Interviewer: The target, protein YffB, ends in an alanine that the antibody touches with both its heavy chain (HC) and light chain (LC).

The target sequence is: MLLTVFGIPNCDTVKKARRWLDERGVAYRFHDVRKDGLDAARLQGWIDAVGWEKLLNKAGTTFRKLPEAQKEGLDAAAAKALMLEQPAMIRRPVVEAGGEISVGFSAADWQARFAA

The starting Fv, numbered sequentially along each chain, is: VH: QVQLVQSGAEVKKPGSSVKVSCKASGGTSDGYTISWVRQAPGQGLEWMGWINSVNGITNYAQKFQGRVIITADESSNTAYMELNSLKSEDTAVYYCAKRELVLVVTSGITSIAGLAIWGQGTMVTVSS VL: DIVLTQTPLSLPVSLGDQASISCRSSQSLVDKYGITYLHWYLQKPGQSPKLLIYKVSNRFSGVPDRFSGSGSGTDFTLKISRVEAEDLGVYFCSQTVQEGRRTFGAGTKLELK

Predicted structure:
Amino acid sequence: MLLTVFGIPNCDTVKKARRWLDERGVAYRFHDVRKDGLDAARLQGWIDAVGWEKLLNKAGTTFRKLPEAQKEGLDAAAAKALMLEQPAMIRRPVVEAGGEISVGFSAADWQARFAA
Amino acid sequence: QVQLVQSGAEVKKPGSSVKVSCKASGGTSDGYTISWVRQAPGQGLEWMGWINSVNGITNYAQKFQGRVIITADESSNTAYMELNSLKSEDTAVYYCAKRELVLVVTSGITSIAGLAIWGQGTMVTVSS
Amino acid sequence: DIVLTQTPLSLPVSLGDQASISCRSSQSLVDKYGITYLHWYLQKPGQSPKLLIYKVSNRFSGVPDRFSGSGSGTDFTLKISRVEAEDLGVYFCSQTVQEGRRTFGAGTKLELK
Repeated sequence: MLLTVFGIPNCDTVKKARRWLDERGVAYRFHDVRKDGLDAARLQGWIDAVGWEKLLNKAGTTFRKLPEAQKEGLDAAAAKALMLEQPAMIRRPVVEAGGEISVGFSAADWQARFAA
Repeated sequence: QVQLVQSGAEVKKPGSSVKVSCKASGGTSDGYTISWVRQAPGQGLEWMGWINSVNGITNYAQKFQGRVIITADESSNTAYMELNSLKSEDTAVYYCAKRELVLVVTSGITSIAGLAIWGQGTMVTVSS
Repeated sequence: DIVLTQTPLSLPVSLGDQASISCRSSQSLVDKYGITYLHWYLQKPGQSPKLLIYKVSNRFSGVPDRFSGSGSGTDFTLKISRVEAEDLGVYFCSQTVQEGRRTFGAGTKLELK
């Protein structure tokens, strides 16, 4: 069972999360969702686990720049399509292992879960 | 479950170097942090350092800084510990070891604090 | 480095005895989140060390409930409620409060009288 951290490497939160893991010798593989893409089945699995509302970052500039027609009346299918088209709309990091996922970085939570 | 298999025993002369291997198998091949711990005959345990096999970041115990080089080959799932300028005091069993990830229903993925998985050990004897 | 002092260094027992092993740290092993990083290992003759207890009191998978750990701050204890032959060997405490860096106590040899 291996930790995989999904995100965009230049994101401040992702950089903080990766530095946190590196400093503590916590092994993980990084997946750049923008550069390397994101499999639709994997994203569906995330939506099934935590819901599209927790994954879609409506506060980010990428979402806010969308035409108003695309922002109205969102459901799971529409949110999935947006996130596949522009992975920058996915809240990050997403941490995956053994079919479980979590969204976001919390030093207190990660200390309890991952610190030596 | 991951298993750690180490290279065989070695006999070395003072002033030489030794390189011990530790191959991980039986799990996903990606992303292990491997620690090295040694034990002189009849003595306690002494942590030497660790390596993150994915990004190559190392952390060495101060005692071994400058003499130990820990490396990893991700493609073969093998970590290496090289100890230089050997002295008779370096005669010991050298272990590789790692932590274990577990799934806790209420907390999700959790890493066990402590070294849960150990290699079989490699005896290194330094004598003239 | 953080020094761990174990007492006693040798503990002779009869099978069925209760055993108690102490580990004292030169510094607090508690982090800013209140988590304590003290672990226990058993090394049986001719074998690699095995993790028994992590973070003071959590038994590792497969470890019998006759093993228990306790303590806080700098003072820690491993107890075996009823010693069995398979429990003989050397017990080490270990700490990791300094983020992935480890030190070990000198060990306590549990042996038959």

What kind of evidence do we have?

Designer: Every structure and every change in binding here is computed, and none is measured.

Interviewer: Take HC I57->S + LC H39->S + LC G100->Y. Is that a predicted gain, loss or wash?

Designer: A loss. HC I57 rests against target D22, while LC H39 and G100 only graze A116, with G100 also near R24. Serine offers less packing surface and tyrosine needs far more room than glycine, but no reliable pose emerges to show what matters. The starting design remains the baseline.

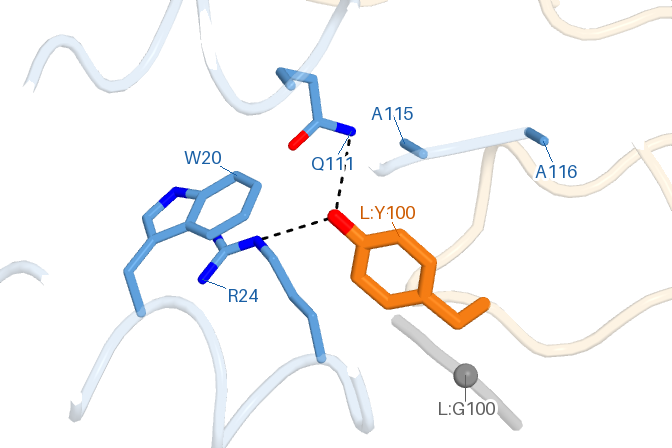
LC G100->Y is shown near target R24 and A116, with old side chains in gray, new ones in orange and target residues in blue. The close-ups each come from a single predicted structure, whose polar contacts are dashed; only those that persist from model to model count as bonds in the text.

Interviewer: Would HC D30->E + HC N55->K + LC Y33->H be expected to bind better or worse?

Designer: Far worse. In the baseline, HC D30 touches target L2, HC N55 hydrogen-bonds to D22, and LC Y33 lies across A107, A108 and Q111. Histidine's smaller, more polar ring may suit those alanines less, but the pose is uncertain and the substitutions can't be separated.

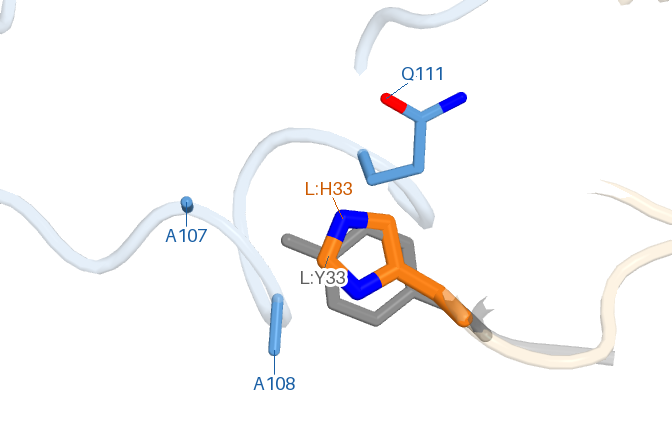
LC Y33->H is shown with target A107, A108 and Q111.

Interviewer: Is HC I109->Y alone good or bad for predicted binding?

Designer: Bad. The isoleucine nestles against target M1, A97 and E100, and its backbone bonds to R113. A long aromatic side chain may fit poorly there, though there is no trustworthy pose to confirm it.

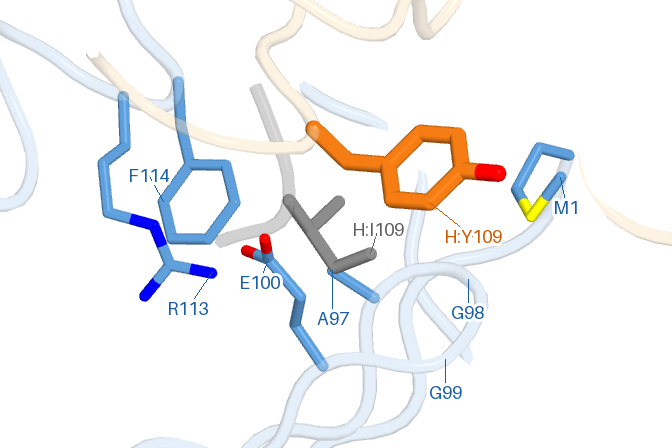
HC I109->Y is shown with target M1, A97, E100 and R113.

Interviewer: Does HC T33->V + LC Y37->F raise, lower or preserve modelled binding?

Designer: It raises it, giving a new baseline. Each substitution removes a hydroxyl. HC V33 gives up a hydrogen bond to the target's G25 backbone and packs against A27. LC F37 loses the bond to Q111 but touches Q111, A115 and A116. Nonpolar surfaces plausibly suit these alanine-rich patches, although either substitution could carry the gain.

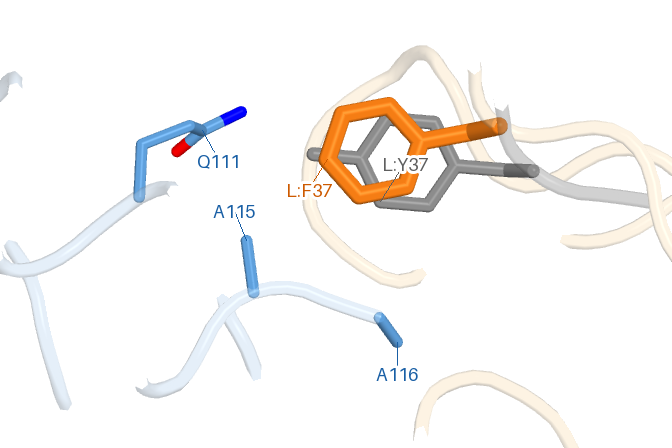
LC Y37->F is shown with target Q111, A115 and A116.

Interviewer: What is predicted for HC S111->H: gain, loss or wash?

Designer: A gain, so it is carried forward. Serine touches target F114 and bonds backbone to backbone with R113, whereas histidine lies against R113. HC I109 also picks up R113, and HC R99 bonds to the R24 and G25 backbones, while some contacts with L2 and A27 go. The benefit may come from the ring itself or from the loop resettling.

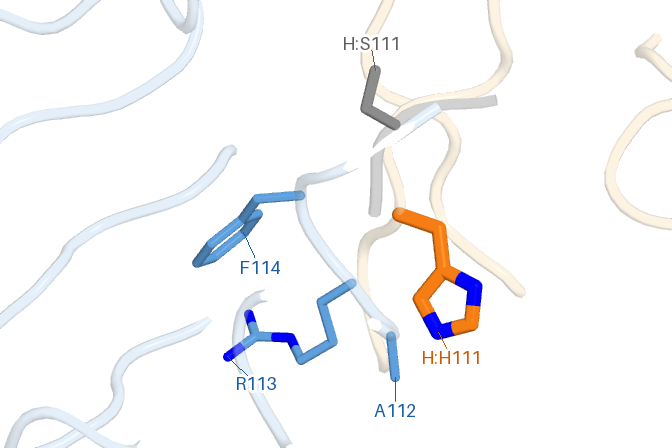
HC S111->H is shown with target A112, R113 and F114.

Interviewer: Should HC S29->N + LC I35->V + LC F37->Y bind better or worse than that baseline?

Designer: Far worse, by prediction. HC S29 has no lasting target contact. Valine shortens LC I35, which covers target Q111 and A112, and tyrosine restores the hydroxyl beside Q111, A115 and A116. With no dependable pose, the cause stays open.

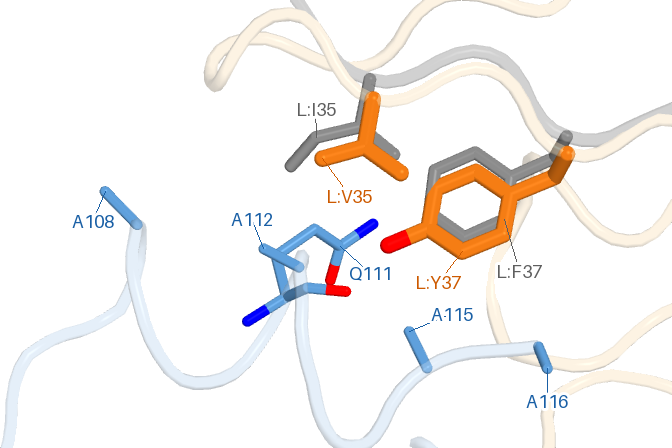
LC F37->Y and LC I35->V are laid onto the earlier pose beside target Q111, A112, A115 and A116.

Interviewer: Good or bad in the model: HC L101->W + HC I109->L + HC A113->T?

Designer: Neither, so the baseline stays. HC W101 trades target L2 and A97 for L3 and F114. HC L109 shifts its packing from R113 to A97 and makes backbone bonds to E100 and R113. HC T113 hydrogen-bonds to A116, which the alanine only brushes. Meanwhile HC T110 loses A97, so gains and losses may cancel.

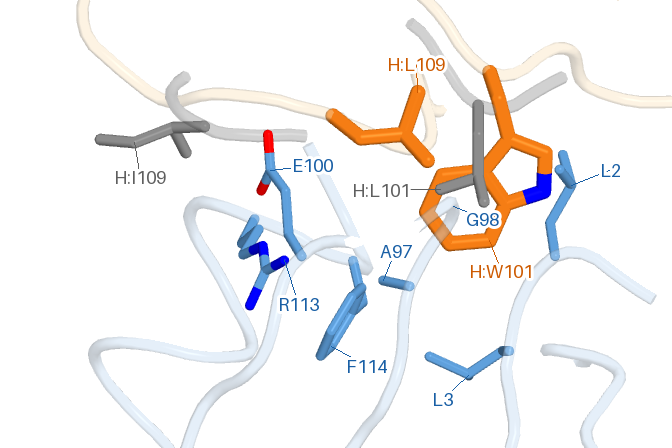
HC L101->W and HC I109->L are shown with target L2, L3, A97, E100, R113 and F114.

Interviewer: What does HC D30->Q + HC G108->H + LC T96->Y do to predicted binding?

Designer: It lowers it sharply. HC D30 by now forms a salt bridge with target R29, which neutral glutamine cannot make. HC G108 skims target E100, and LC T96 hydrogen-bonds to the A116 backbone. Rings could crowd either spot, but the pose is too uncertain to tell.

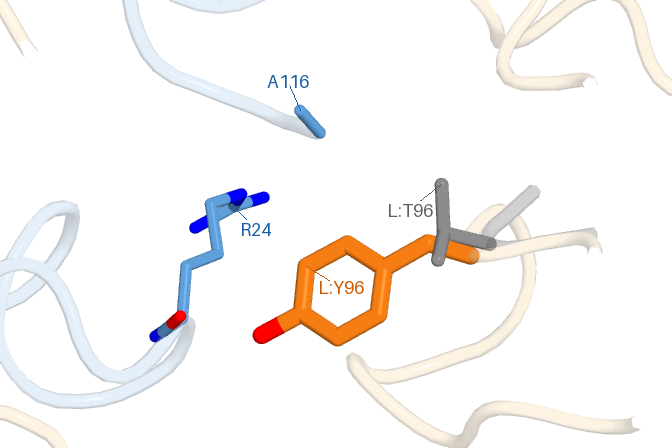
LC T96->Y is laid onto the earlier pose beside target R24 and A116.

Interviewer: Is HC R99->K + HC T110->L + LC E99->K a computed gain, loss or wash?

Designer: A gain, and it becomes the baseline. HC K99 keeps the bond to the target's R24 backbone but drops G25. HC L110 gives up threonine's bonds to A97 and the E100 side chain, packs against G98 and E100, and retains its backbone bonds to E100 and R113. LC K99 switches salt bridge partners from R24 to E23, despite sitting near the positive R24. Better packing or the new pairing could explain the gain, but neither is isolated.

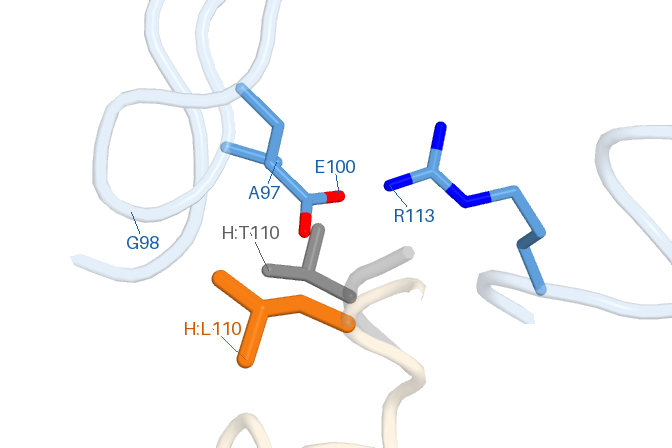
HC T110->L is shown with target A97, G98, E100 and R113.

Interviewer: Is HC V33->M + HC N59->R + LC T96->V predicted to bind better or worse?

Designer: Far worse. HC M33 keeps target G25 but loses A27, and HC R59 merely grazes E23, as asparagine does. LC V96 still touches A116, but without a hydroxyl it loses the hydrogen bond. Bonds from HC K99 to R24 and HC L110 to R113 also vanish, so the damage may be shared.

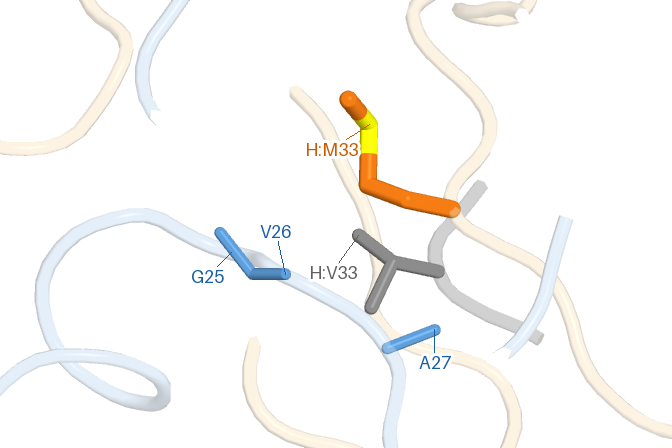
HC V33->M is shown with target G25, V26 and A27.

Interviewer: Is HC L110->Q + LC F37->W + LC H39->W good or bad for expected binding?

Designer: Very bad. HC Q110 moves from target G98 to A97 and loses the backbone bond to E100. LC W37 keeps phenylalanine's partners, and LC W39 presses more fully on A116. Yet LC K55 loses its bonds to Q111 and A115, and LC T96 its bond to A116. The added bulk may disturb the hold on the target's tail.

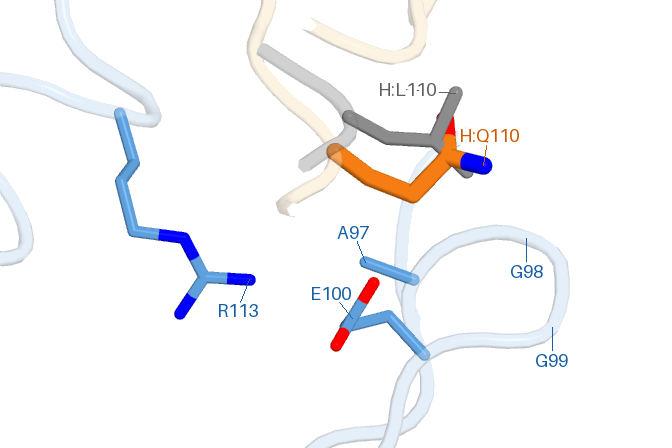
HC L110->Q is shown with target A97, G98, E100 and R113.

Interviewer: Does HC H111->V + LC D31->Q raise, lower or preserve predicted binding?

Designer: It roughly preserves it, and the baseline is unchanged. Valine still lies against target R113, though histidine's bond to the A112 backbone goes, as does HC L110's bond to R113. LC Q31 hydrogen-bonds to Q111 as aspartate does, with less packing. This suggests that neither the ring nor the charge is essential.

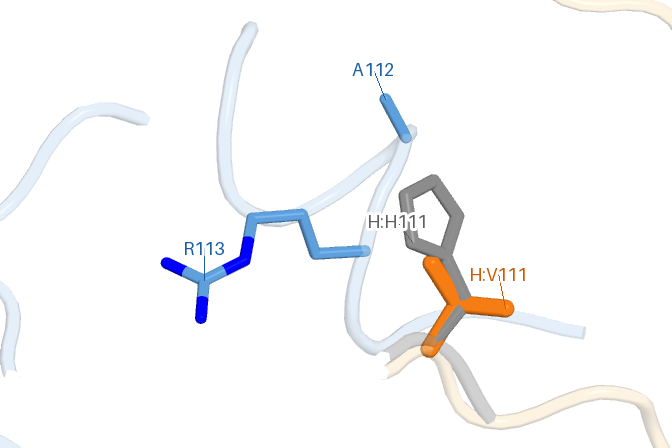
HC H111->V is shown with target A112 and R113.

Interviewer: And HC E100->I + LC D31->L: gain, loss or wash?

Designer: A predicted loss. HC position 100 stays marginal, brushing target M1 instead of L2. LC L31 touches Q111 but cannot hydrogen-bond to it as aspartate and glutamine do. That is a plausible cost, although HC contacts with M1, R24 and R113 are also lost.

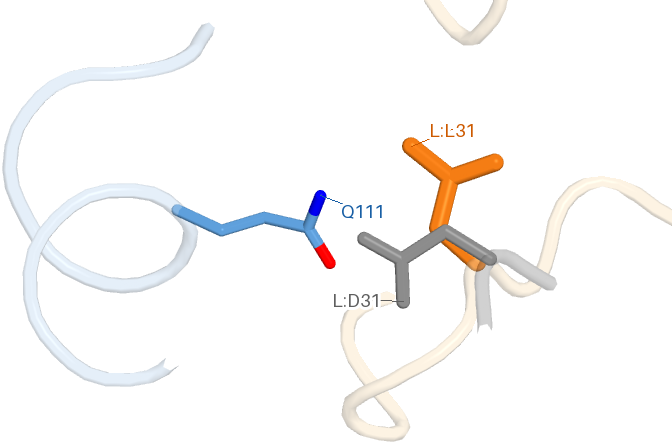
LC D31->L is shown with target Q111.

Interviewer: Would HC I112->T alone bind better or worse in the model?

Designer: Worse. Isoleucine packs against target L2 and F114. Threonine keeps F114 and the backbone bond to R113, and even adds a bond to the F114 backbone and contact with A116. But it loses L2, as does HC L101. Polar bonding seems a poor exchange for that hydrophobic contact.

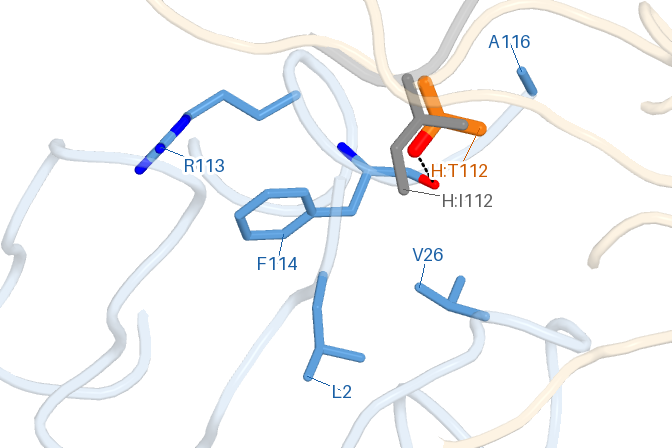
HC I112->T is shown with target L2, R113, F114 and A116.

Interviewer: Is HC I112->L good or bad for predicted binding?

Designer: Bad. Leucine also retains target F114 and the R113 backbone bond, and again both this position and HC L101 lose L2. Leucine is about as greasy as isoleucine and threonine shares its branching, so the spot appears to need isoleucine's size and shape together.

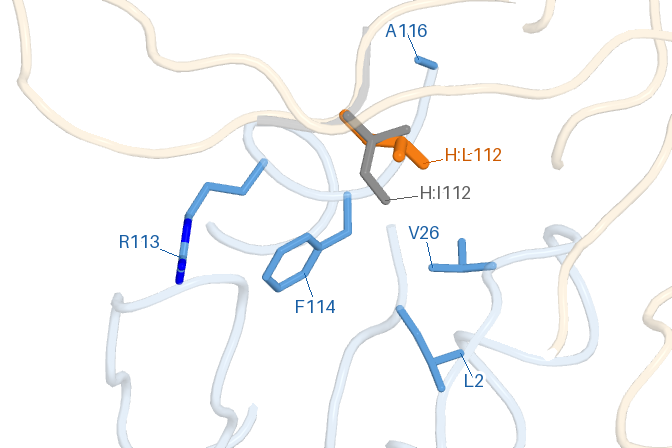
HC I112->L is shown with target L2, R113 and F114.

Interviewer: Which design is best overall?

Designer: It carries HC T33->V + HC R99->K + HC T110->L + HC S111->H + LC Y37->F + LC E99->K. It is predicted to bind far better than the start, with a confidently modelled interface.

Its sequence is: VH: QVQLVQSGAEVKKPGSSVKVSCKASGGTSDGYVISWVRQAPGQGLEWMGWINSVNGITNYAQKFQGRVIITADESSNTAYMELNSLKSEDTAVYYCAKKELVLVVTSGILHIAGLAIWGQGTMVTVSS VL: DIVLTQTPLSLPVSLGDQASISCRSSQSLVDKYGITFLHWYLQKPGQSPKLLIYKVSNRFSGVPDRFSGSGSGTDFTLKISRVEAEDLGVYFCSQTVQKGRRTFGAGTKLELK

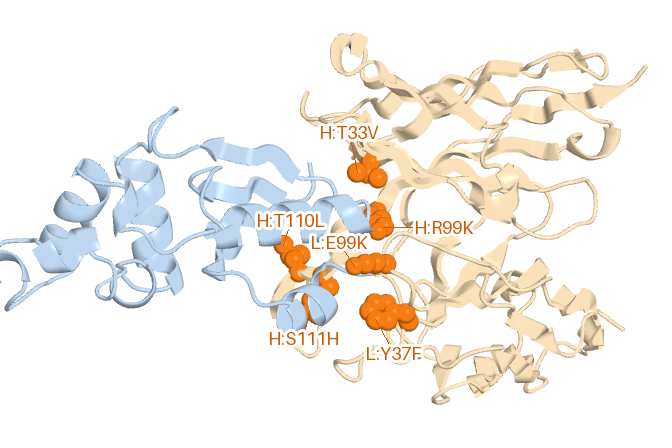
The whole final complex shows the target in pale blue, the binder in pale orange and the side chains that differ from the start as orange spheres.

Interviewer: So what does this target want from a binder?

Designer: The predictions favor well-fitted nonpolar side chains on the HC's third loop: I112 against target L2 and F114, L101 against L2 and A97, L110 against G98 and E100, and I109 with H111, or perhaps valine, against R113.

Along the target's tail, from A107 to A116, they favor LC Y33, I35 and F37 for packing, with hydrogen-bonding side chains at LC 31, 55 and 96. Across target D22 to R29, the best design uses compact HC V33, aromatic HC W50, polar HC N55, lysines at position 99 of both chains and an acidic HC D30.

The clearest things to avoid, each tested alone, are tyrosine at HC 109 and threonine or leucine at HC 112. With less certainty, since these substitutions come in groups, the predictions also disfavor extra bulk around target A116 and purely nonpolar side chains at LC 31 or 96.